Biochemist: The target is the halobacterial output domain-containing protein from Natrialbaceae: MAQTESVSVQVVRKVADCEGVDPAALQPPLQTVIDTDALDSLFRLGDETTHADGVVEFTYKGYPVTVDSTGRVDVAQPRASNDCTSGETTE

The starting minibinder is: GEFEVERLAREILEYIREGAKNVRTATDFIRLFKEFHEYIDKIYERAEKLSEEIRRILEEPFELINELNRRVKGTDLRITFSLRAQ

In silico complex, binder last:
């Protein structure tokens, strides 16, 4: 099972999950906030052997987005909200 | 040797100095950061650890990259970059 999603696709999917909508319906498109080709190009190398730490941070639709040098994407709720990607414990 | 590593460090310093002046968009910023990261990898291919002198030469490129956070307008893009401890 291949899991080679680009960083930009991961951002869109994670924000759509937070919003509870289909990624295809997400507006405005991520491209209006950041050049998705550039973002993906930066992290295409993977994390083979990195000797420097880097973090890219930006806001999309009010959600803080963090991408680390390994290409991991984290999307947080704005301010005092719970993490939108955390498991829901209703019990 | 050390001279080759120093030459690479000075080459990236000059590259970042020029590149930083021309950064206007998030694409420019991310591209410059990627190029800098690739140079760091090249340096480490030739040296397992960096001397204090080489790390000092590299301080300015790191500072210039981090300063771009204040200069890229129209977005709240931030890039933080530092050498890992050795």
């Amino acid at each position: 099972m291949a899991q080679t999603e680009s960083v930009s696709v991961q951002v869109v999917r994670k924000v759509a999950d937070c919003e509870g909508v289909d990624p295809a319906a997400l507006q405005p498109p991520l491209q209006t906030v950041i050049d998705t080709d550039a973002l993906d190009s930066l992290f295409r190398l993977g994390d083979e052997t990195t000797h420097a730490d880097g973090v890219v941070e930006f806001t999309y639709k009010g959600y803080p987005v963090t991408v680390d040098s390994t290409g991991r994407v984290d999307v947080a709720q704005p301010r005092a909200s719970n993490d939108c990607t955390s498991g829901e414990t209703t019990e | 040797g050390e001279f080759e590593v120093e030459r690479l460090a000075r080459e990236i310093l000059e590259y970042i100095r020029e590149g930083a002046k021309n950064v206007r968009t998030a694409t420019d910023f991310i591209r410059l950061f990627k190029e800098f990261h690739e140079y760091i990898d090249k340096i480490y291919e030739r040296a397992e650890k960096l001397s204090e002198e080489i790390r000092r030469i590299l301080e300015e490129p790191f500072e210039l990259i981090n300063e771009l956070n204040r200069r890229v307008k129209g977005t709240d893009l931030r890039i933080t970059f530092s050498l890992r401890a050795q």

Structural biologist: All the structures and outcomes here are computer predictions, and none is confirmed by experiment.

Biochemist: What do I79F and T80V do together?

Structural biologist: They are predicted to be harmful. In the binder's strand, Ile79 rests against target Val56, and Thr80 pairs its backbone with target Val55. The candidate has no reliable pose. Phenylalanine may crowd the strand pairing, but either swap could be responsible.

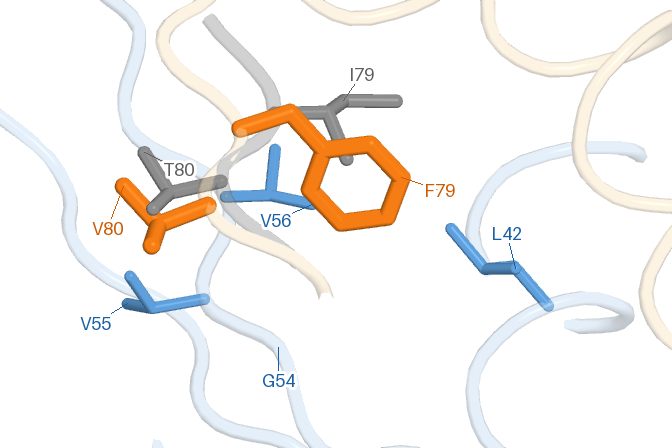
I79F and T80V near target Leu42, Val55 and Val56, with old side chains gray, new ones orange and target residues blue. The close-ups each come from a single predicted structure, whose polar contacts are dashed; the description keeps to bonds found in a majority of the models.

Biochemist: And E38D with D41E, in the binder's second helix?

Structural biologist: That pair scores above the start and becomes the working design. Both swaps keep their negative charge. The shorter Asp38 gives up Glu38's contact with target Leu45, while the longer Glu41 still only grazes target Thr50 and His51. These contacts don't explain the gain.

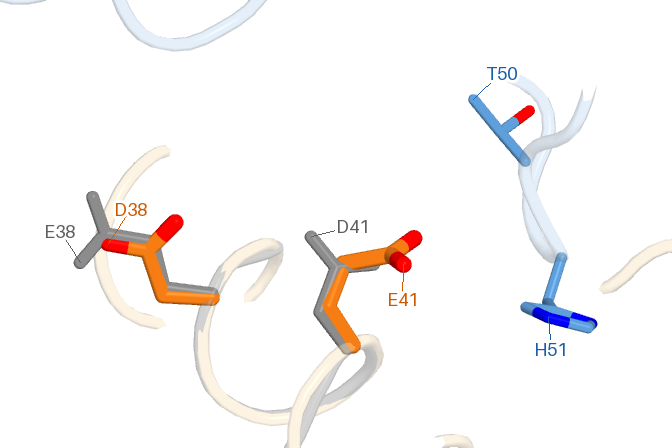
D41E and E38D near target Thr50 and His51, with the old binder laid onto the new pose.

Biochemist: How does S82T fare?

Structural biologist: It is predicted to be harmless, scoring about level, so Ser82 stays. Either residue in this strand position hydrogen-bonds to target Asp53 backbone to backbone, which probably makes the extra methyl group unimportant.

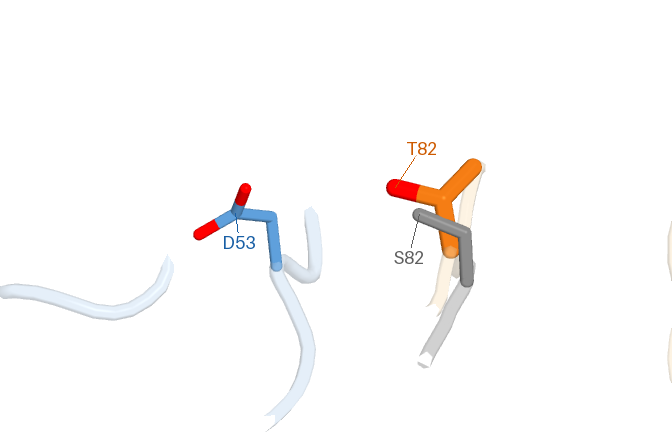
S82T beside target Asp53.

Biochemist: What about I30E?

Structural biologist: It scores far below the working design, with no dependable pose. From the second helix, binder Ile30 nestles among target Ile34, Ala38, Leu39, Leu42 and Val56. Burying a carboxylate in that hydrophobic patch would cost it its water, the likely reason for the drop.

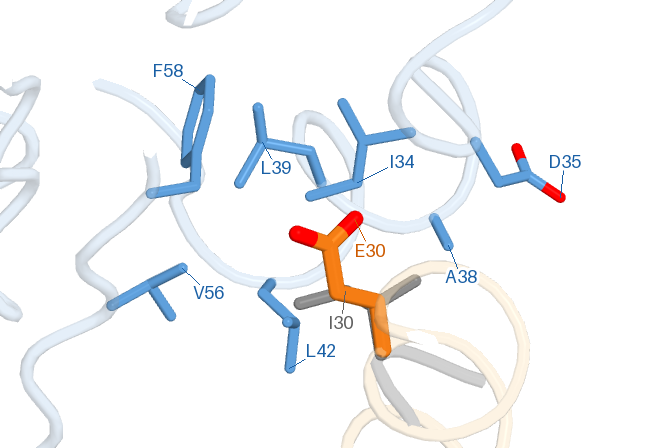
I30E laid onto the earlier design's pose, near target Ile34, Ala38, Leu39, Leu42 and Val56.

Biochemist: Suppose I30V comes with F81L and L83Y.

Structural biologist: The trio is predicted to be very harmful, leaving the pose uncertain. Valine could underfill Ile30's patch, and leucine lacks the flat ring that binder Phe81 lays against target Ala52 and Asp53. Binder Leu83 only brushes target His51 and Ala52. The three effects can't be separated.

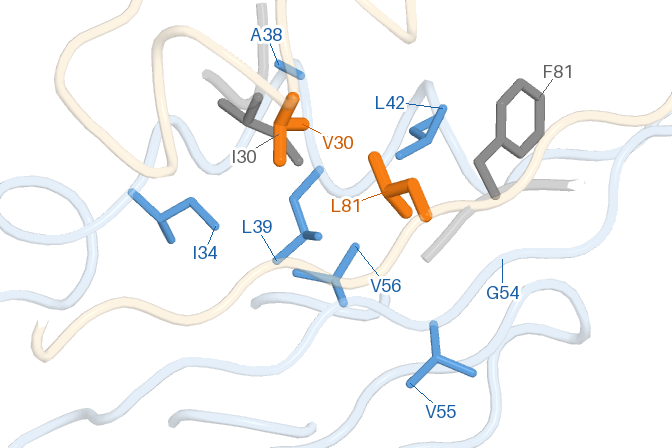
I30V and F81L near target Ile34, Leu39, Leu42 and Val56.

Biochemist: How about K34M, I79L and R84Q?

Structural biologist: This candidate scores far below the working design and finds no convincing pose. Binder Lys34 lies along target Ala38, Ser41 and Leu42, and Ile79 meets target Val56. Just beyond the binder's strand, Arg84 forms a salt bridge with target Asp53. Neutral glutamine cannot supply that charge, which may be part of the cost.

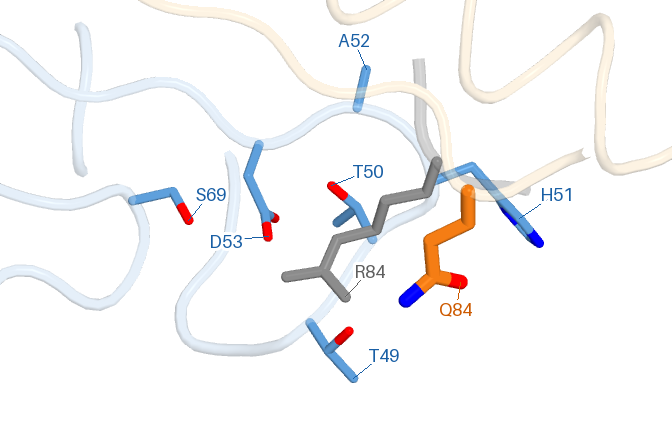
R84Q near target His51, Ala52 and Asp53.

Biochemist: And Y44A, S82A and R84I?

Structural biologist: Together they are predicted to be harmful, again without a trustworthy pose. They remove binder Tyr44's ring from target His51 and Arg84's charge from target Asp53. Alanine could in principle keep Ser82's backbone bond, so I suspect the other two more.

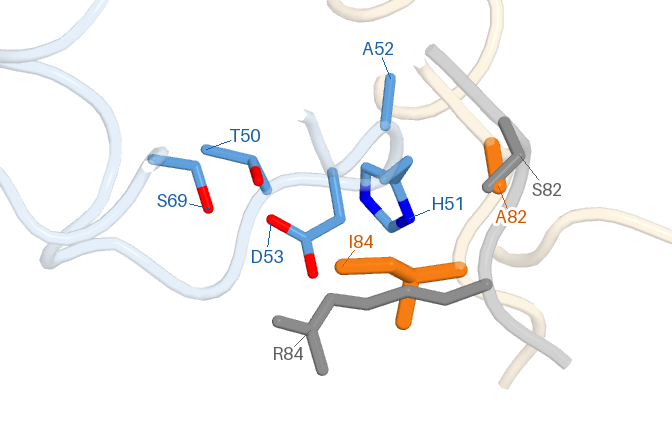
R84I and S82A near target His51, Ala52 and Asp53.

Biochemist: What happens with T27N, E53R and D76N?

Structural biologist: They score above the working design, and all are carried forward. In the second helix, Asn27 keeps threonine's hydrogen bond to the backbone of target Asp35 and also touches target Ile34. In the binder's loop, Asn76 hydrogen-bonds to target Thr59, where aspartate only packed. Binder Arg53, in the third helix, makes no lasting contact. Shedding negative charge may suit this acidic target, though no single swap can take credit.

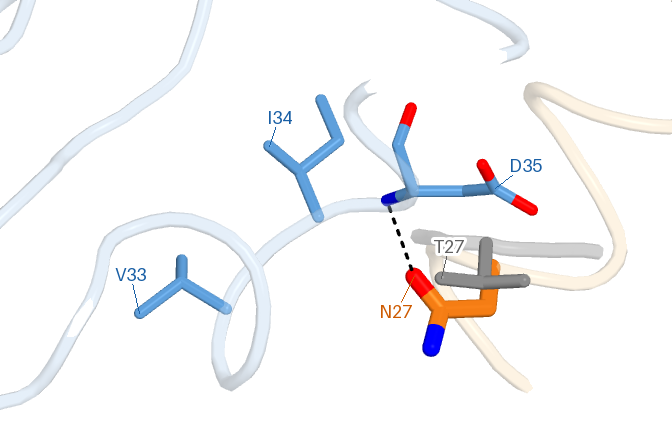
T27N beside target Ile34 and Asp35.

Biochemist: What does L77R do alone?

Structural biologist: It is predicted to be very harmful, and the pose becomes unreliable. Leu77, in the loop before the binder's strand, leans on target Phe58. A charged side chain presumably fits poorly in that nonpolar spot.

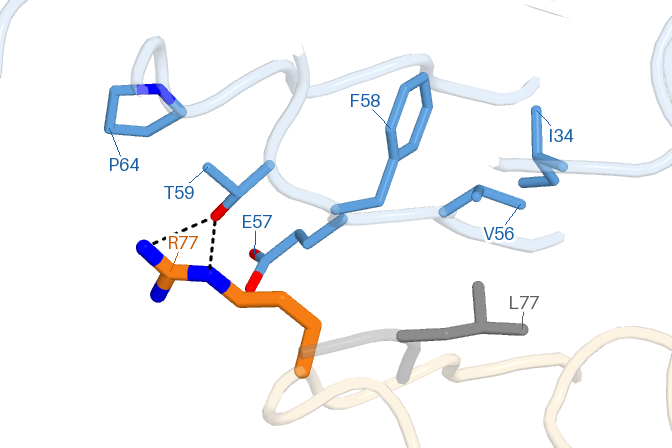
L77R near target Ile34, Val56 and Phe58.

Biochemist: Take K34P, E41N and R78N.

Structural biologist: That set scores below the working design. Binder Pro34 still touches target Ala38 and Ser41, but proline tends to strain a helix. Asn41 skims target Asp47 and His51. Asn78 keeps the backbone pairing with target Glu57 and adds a hydrogen bond to it, though arginine's complementary charge is gone. Binder Thr75 also loses its backbone bond to target Thr59.

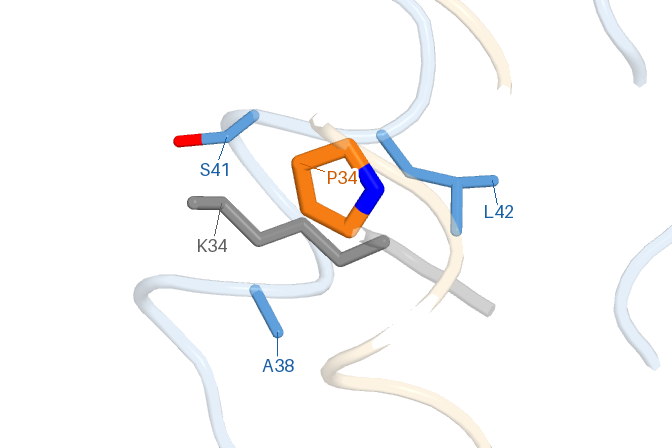
K34P near target Ala38, Ser41 and Leu42.

Biochemist: How do N27Y, I30L and F33W compare?

Structural biologist: The prediction is that they are harmful. Binder Tyr27 loses asparagine's hydrogen bond to the backbone of target Asp35, and binder Arg31 slips off that residue too. Leu30 still occupies the hydrophobic patch, and Trp33 covers target Leu42 as phenylalanine does. The poorer fit around Asp35 is one plausible cause.

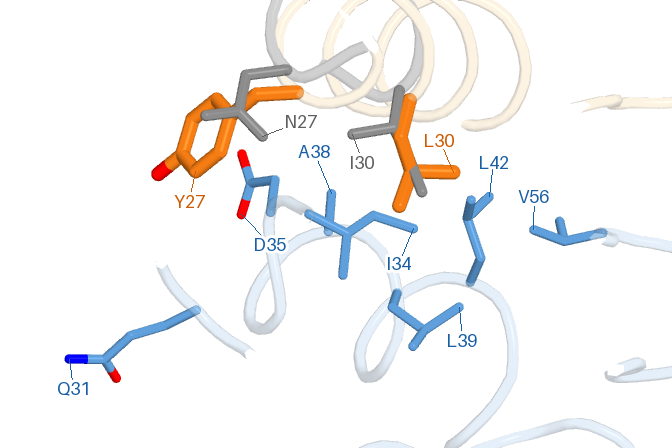
I30L and N27Y near target Ile34, Asp35, Leu39 and Leu42.

Biochemist: And I40L, L77W and F81L?

Structural biologist: They score far below the working design, with no credible pose. Binder Ile40 hardly reaches target His51, but Phe81 spreads over target Phe43 and the strand from Ala52 to Val55. Leucine may cover that surface poorly, and tryptophan may be too bulky beside target Phe58. Neither idea is tested alone.

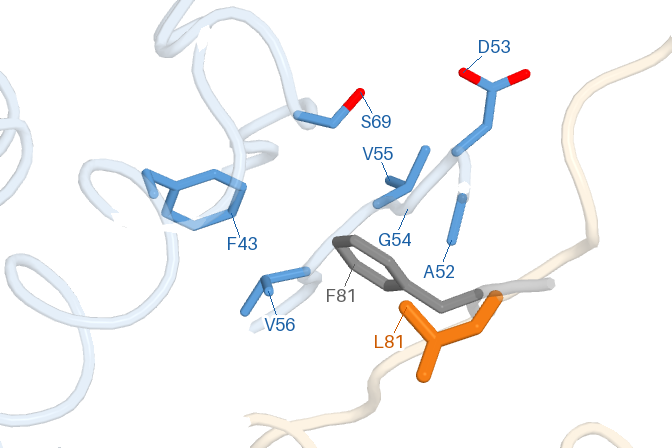
F81L near target Phe43, Ala52, Asp53, Gly54 and Val55.

Biochemist: What about E41M, R78M and R84S?

Structural biologist: This combination is predicted to be very harmful. Binder Met41 gains contact with target Leu45, Met78 stays paired with target Glu57, and Ser84 hydrogen-bonds to the backbone of target His51 and Ala52. But the salt bridge to target Asp53 disappears, and losing both arginines near acidic residues may outweigh the new contacts.

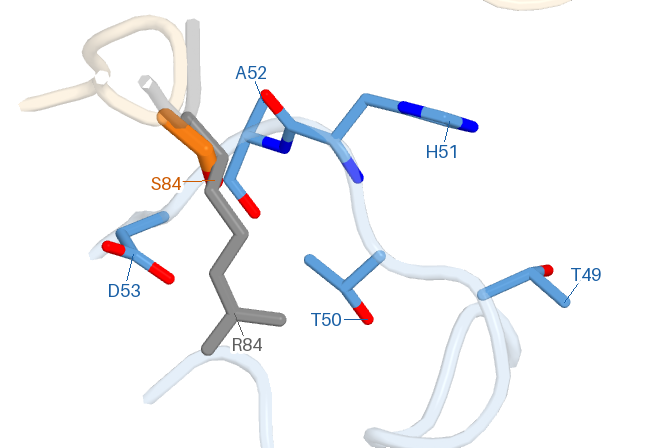
R84S near target His51, Ala52 and Asp53.

Biochemist: How do E18R, F33T and K34A turn out?

Structural biologist: They are predicted to be helpful and join the working design. Binder Thr33 still touches target Leu42, while Ala34 keeps target Ala38 but lets go of Ser41. Smaller side chains might help the binder's helix settle against the target's. Arg18, in the first helix, makes no steady contact, though its charge could matter at a distance.

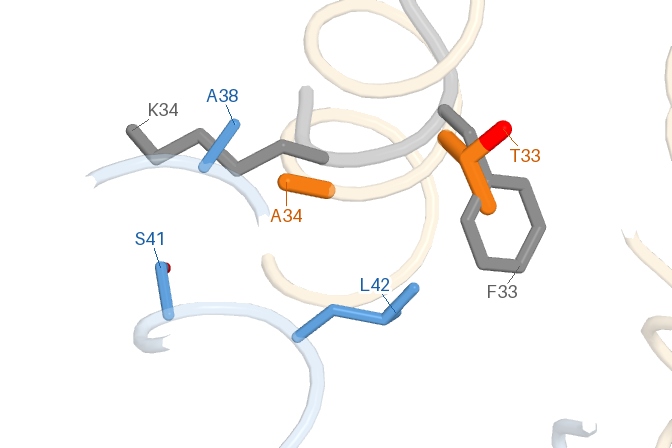
K34A and F33T near target Ala38, Ser41 and Leu42.

Biochemist: And E41H by itself?

Structural biologist: It scores above the working design and is kept. Binder Glu41 hydrogen-bonds to target His51, whereas histidine has no stable partner here, so the contacts don't account for the gain. Removing a negative charge near an acidic target loop might contribute.

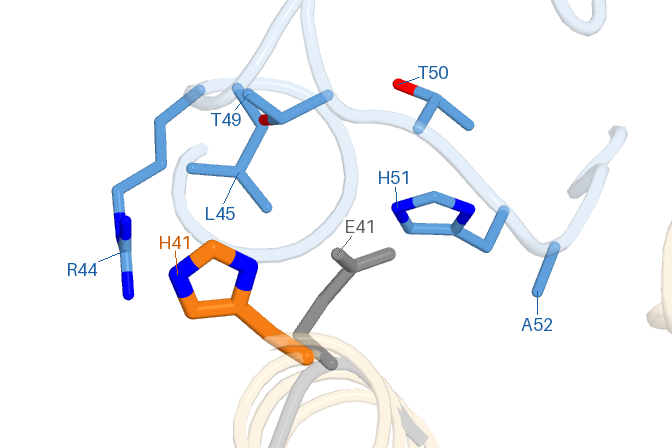
E41H near target Leu45, Thr50 and His51.

Biochemist: What does L83F do?

Structural biologist: It is predicted to be harmful, so Leu83 stays. Either side chain in this strand position only grazes target His51 and Ala52. Elsewhere, binder Asp38 loses a salt bridge to target Arg44, so the bulkier ring may shift the fit indirectly.

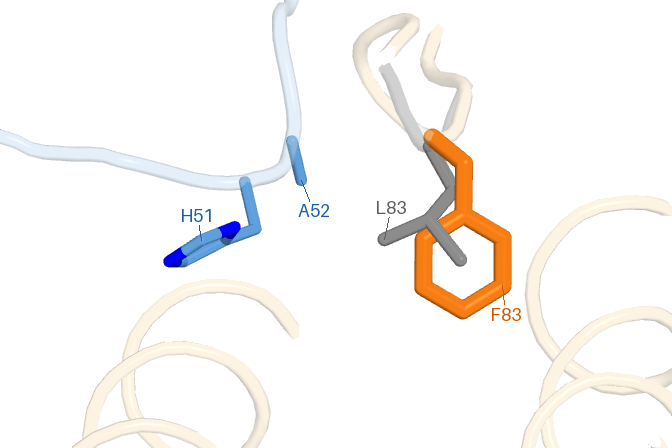
L83F beside target His51 and Ala52.

Biochemist: And I30L with Y39R and L77F?

Structural biologist: These score above the working design and are carried forward. Binder Leu30 keeps isoleucine's contacts with target Ile34, Ala38 and Leu39, and Arg39 has no steady partner. Phe77 settles against target Ile34, Val56 and Phe58, which Leu77 by now only skims. Fuller nonpolar packing is a plausible reason, though it isn't isolated. Since I30L also appears in a losing candidate, its own effect is unclear.

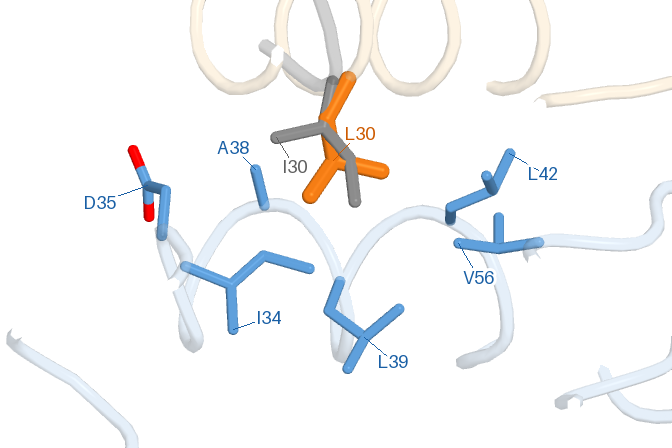
I30L near target Ile34, Ala38, Leu39 and Leu42.

Biochemist: Which design is best overall?

Structural biologist: That last candidate, which scores far above the start and has a confidently predicted interface. It carries E18R, T27N, I30L, F33T, K34A, E38D, Y39R, D41H, E53R, D76N and L77F.

Its sequence is: GEFEVERLAREILEYIRRGAKNVRTANDFLRLTAEFHDRIHKIYERAEKLSERIRRILEEPFELINELNRRVKGTNFRITFSLRAQ

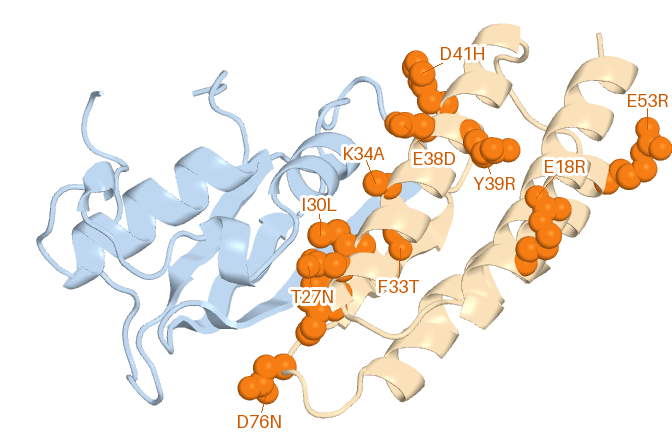
The final complex, with the target pale blue, the binder pale orange and side chains that differ from the start as orange spheres.

Biochemist: So what does this target want from a binder?

Structural biologist: The predictions favor a strand and a helix working together. Binder Arg78, Thr80 and Ser82 pair their backbones with target Glu57, Val55 and Asp53, and position 82 tolerates threonine. Binder Ile79 and Phe81 pack against that target strand, and every candidate replacing either fares worse, though always alongside other swaps. The same holds for binder Arg84, which ends up bridging target Asp47 and Asp53.

The target's hydrophobic patch favors leucine or isoleucine at binder position 30, and phenylalanine or leucine at 77. Along the binder's helix, small side chains suffice at 33 and 34, facing target Leu42. Binder Asn27 and Arg31 engage target Asp35, Asp38 pairs with target Arg44, and Tyr44 meets target His51. Histidine is preferred to glutamate at binder position 41, and finally rests on target Leu45.

The clearest things to avoid are a charge in the hydrophobic patch, as with glutamate at binder position 30 or arginine at 77, and phenylalanine at 83. With less certainty, the predictions also discourage proline in the binding helix and removing the arginines that face the target's acidic residues.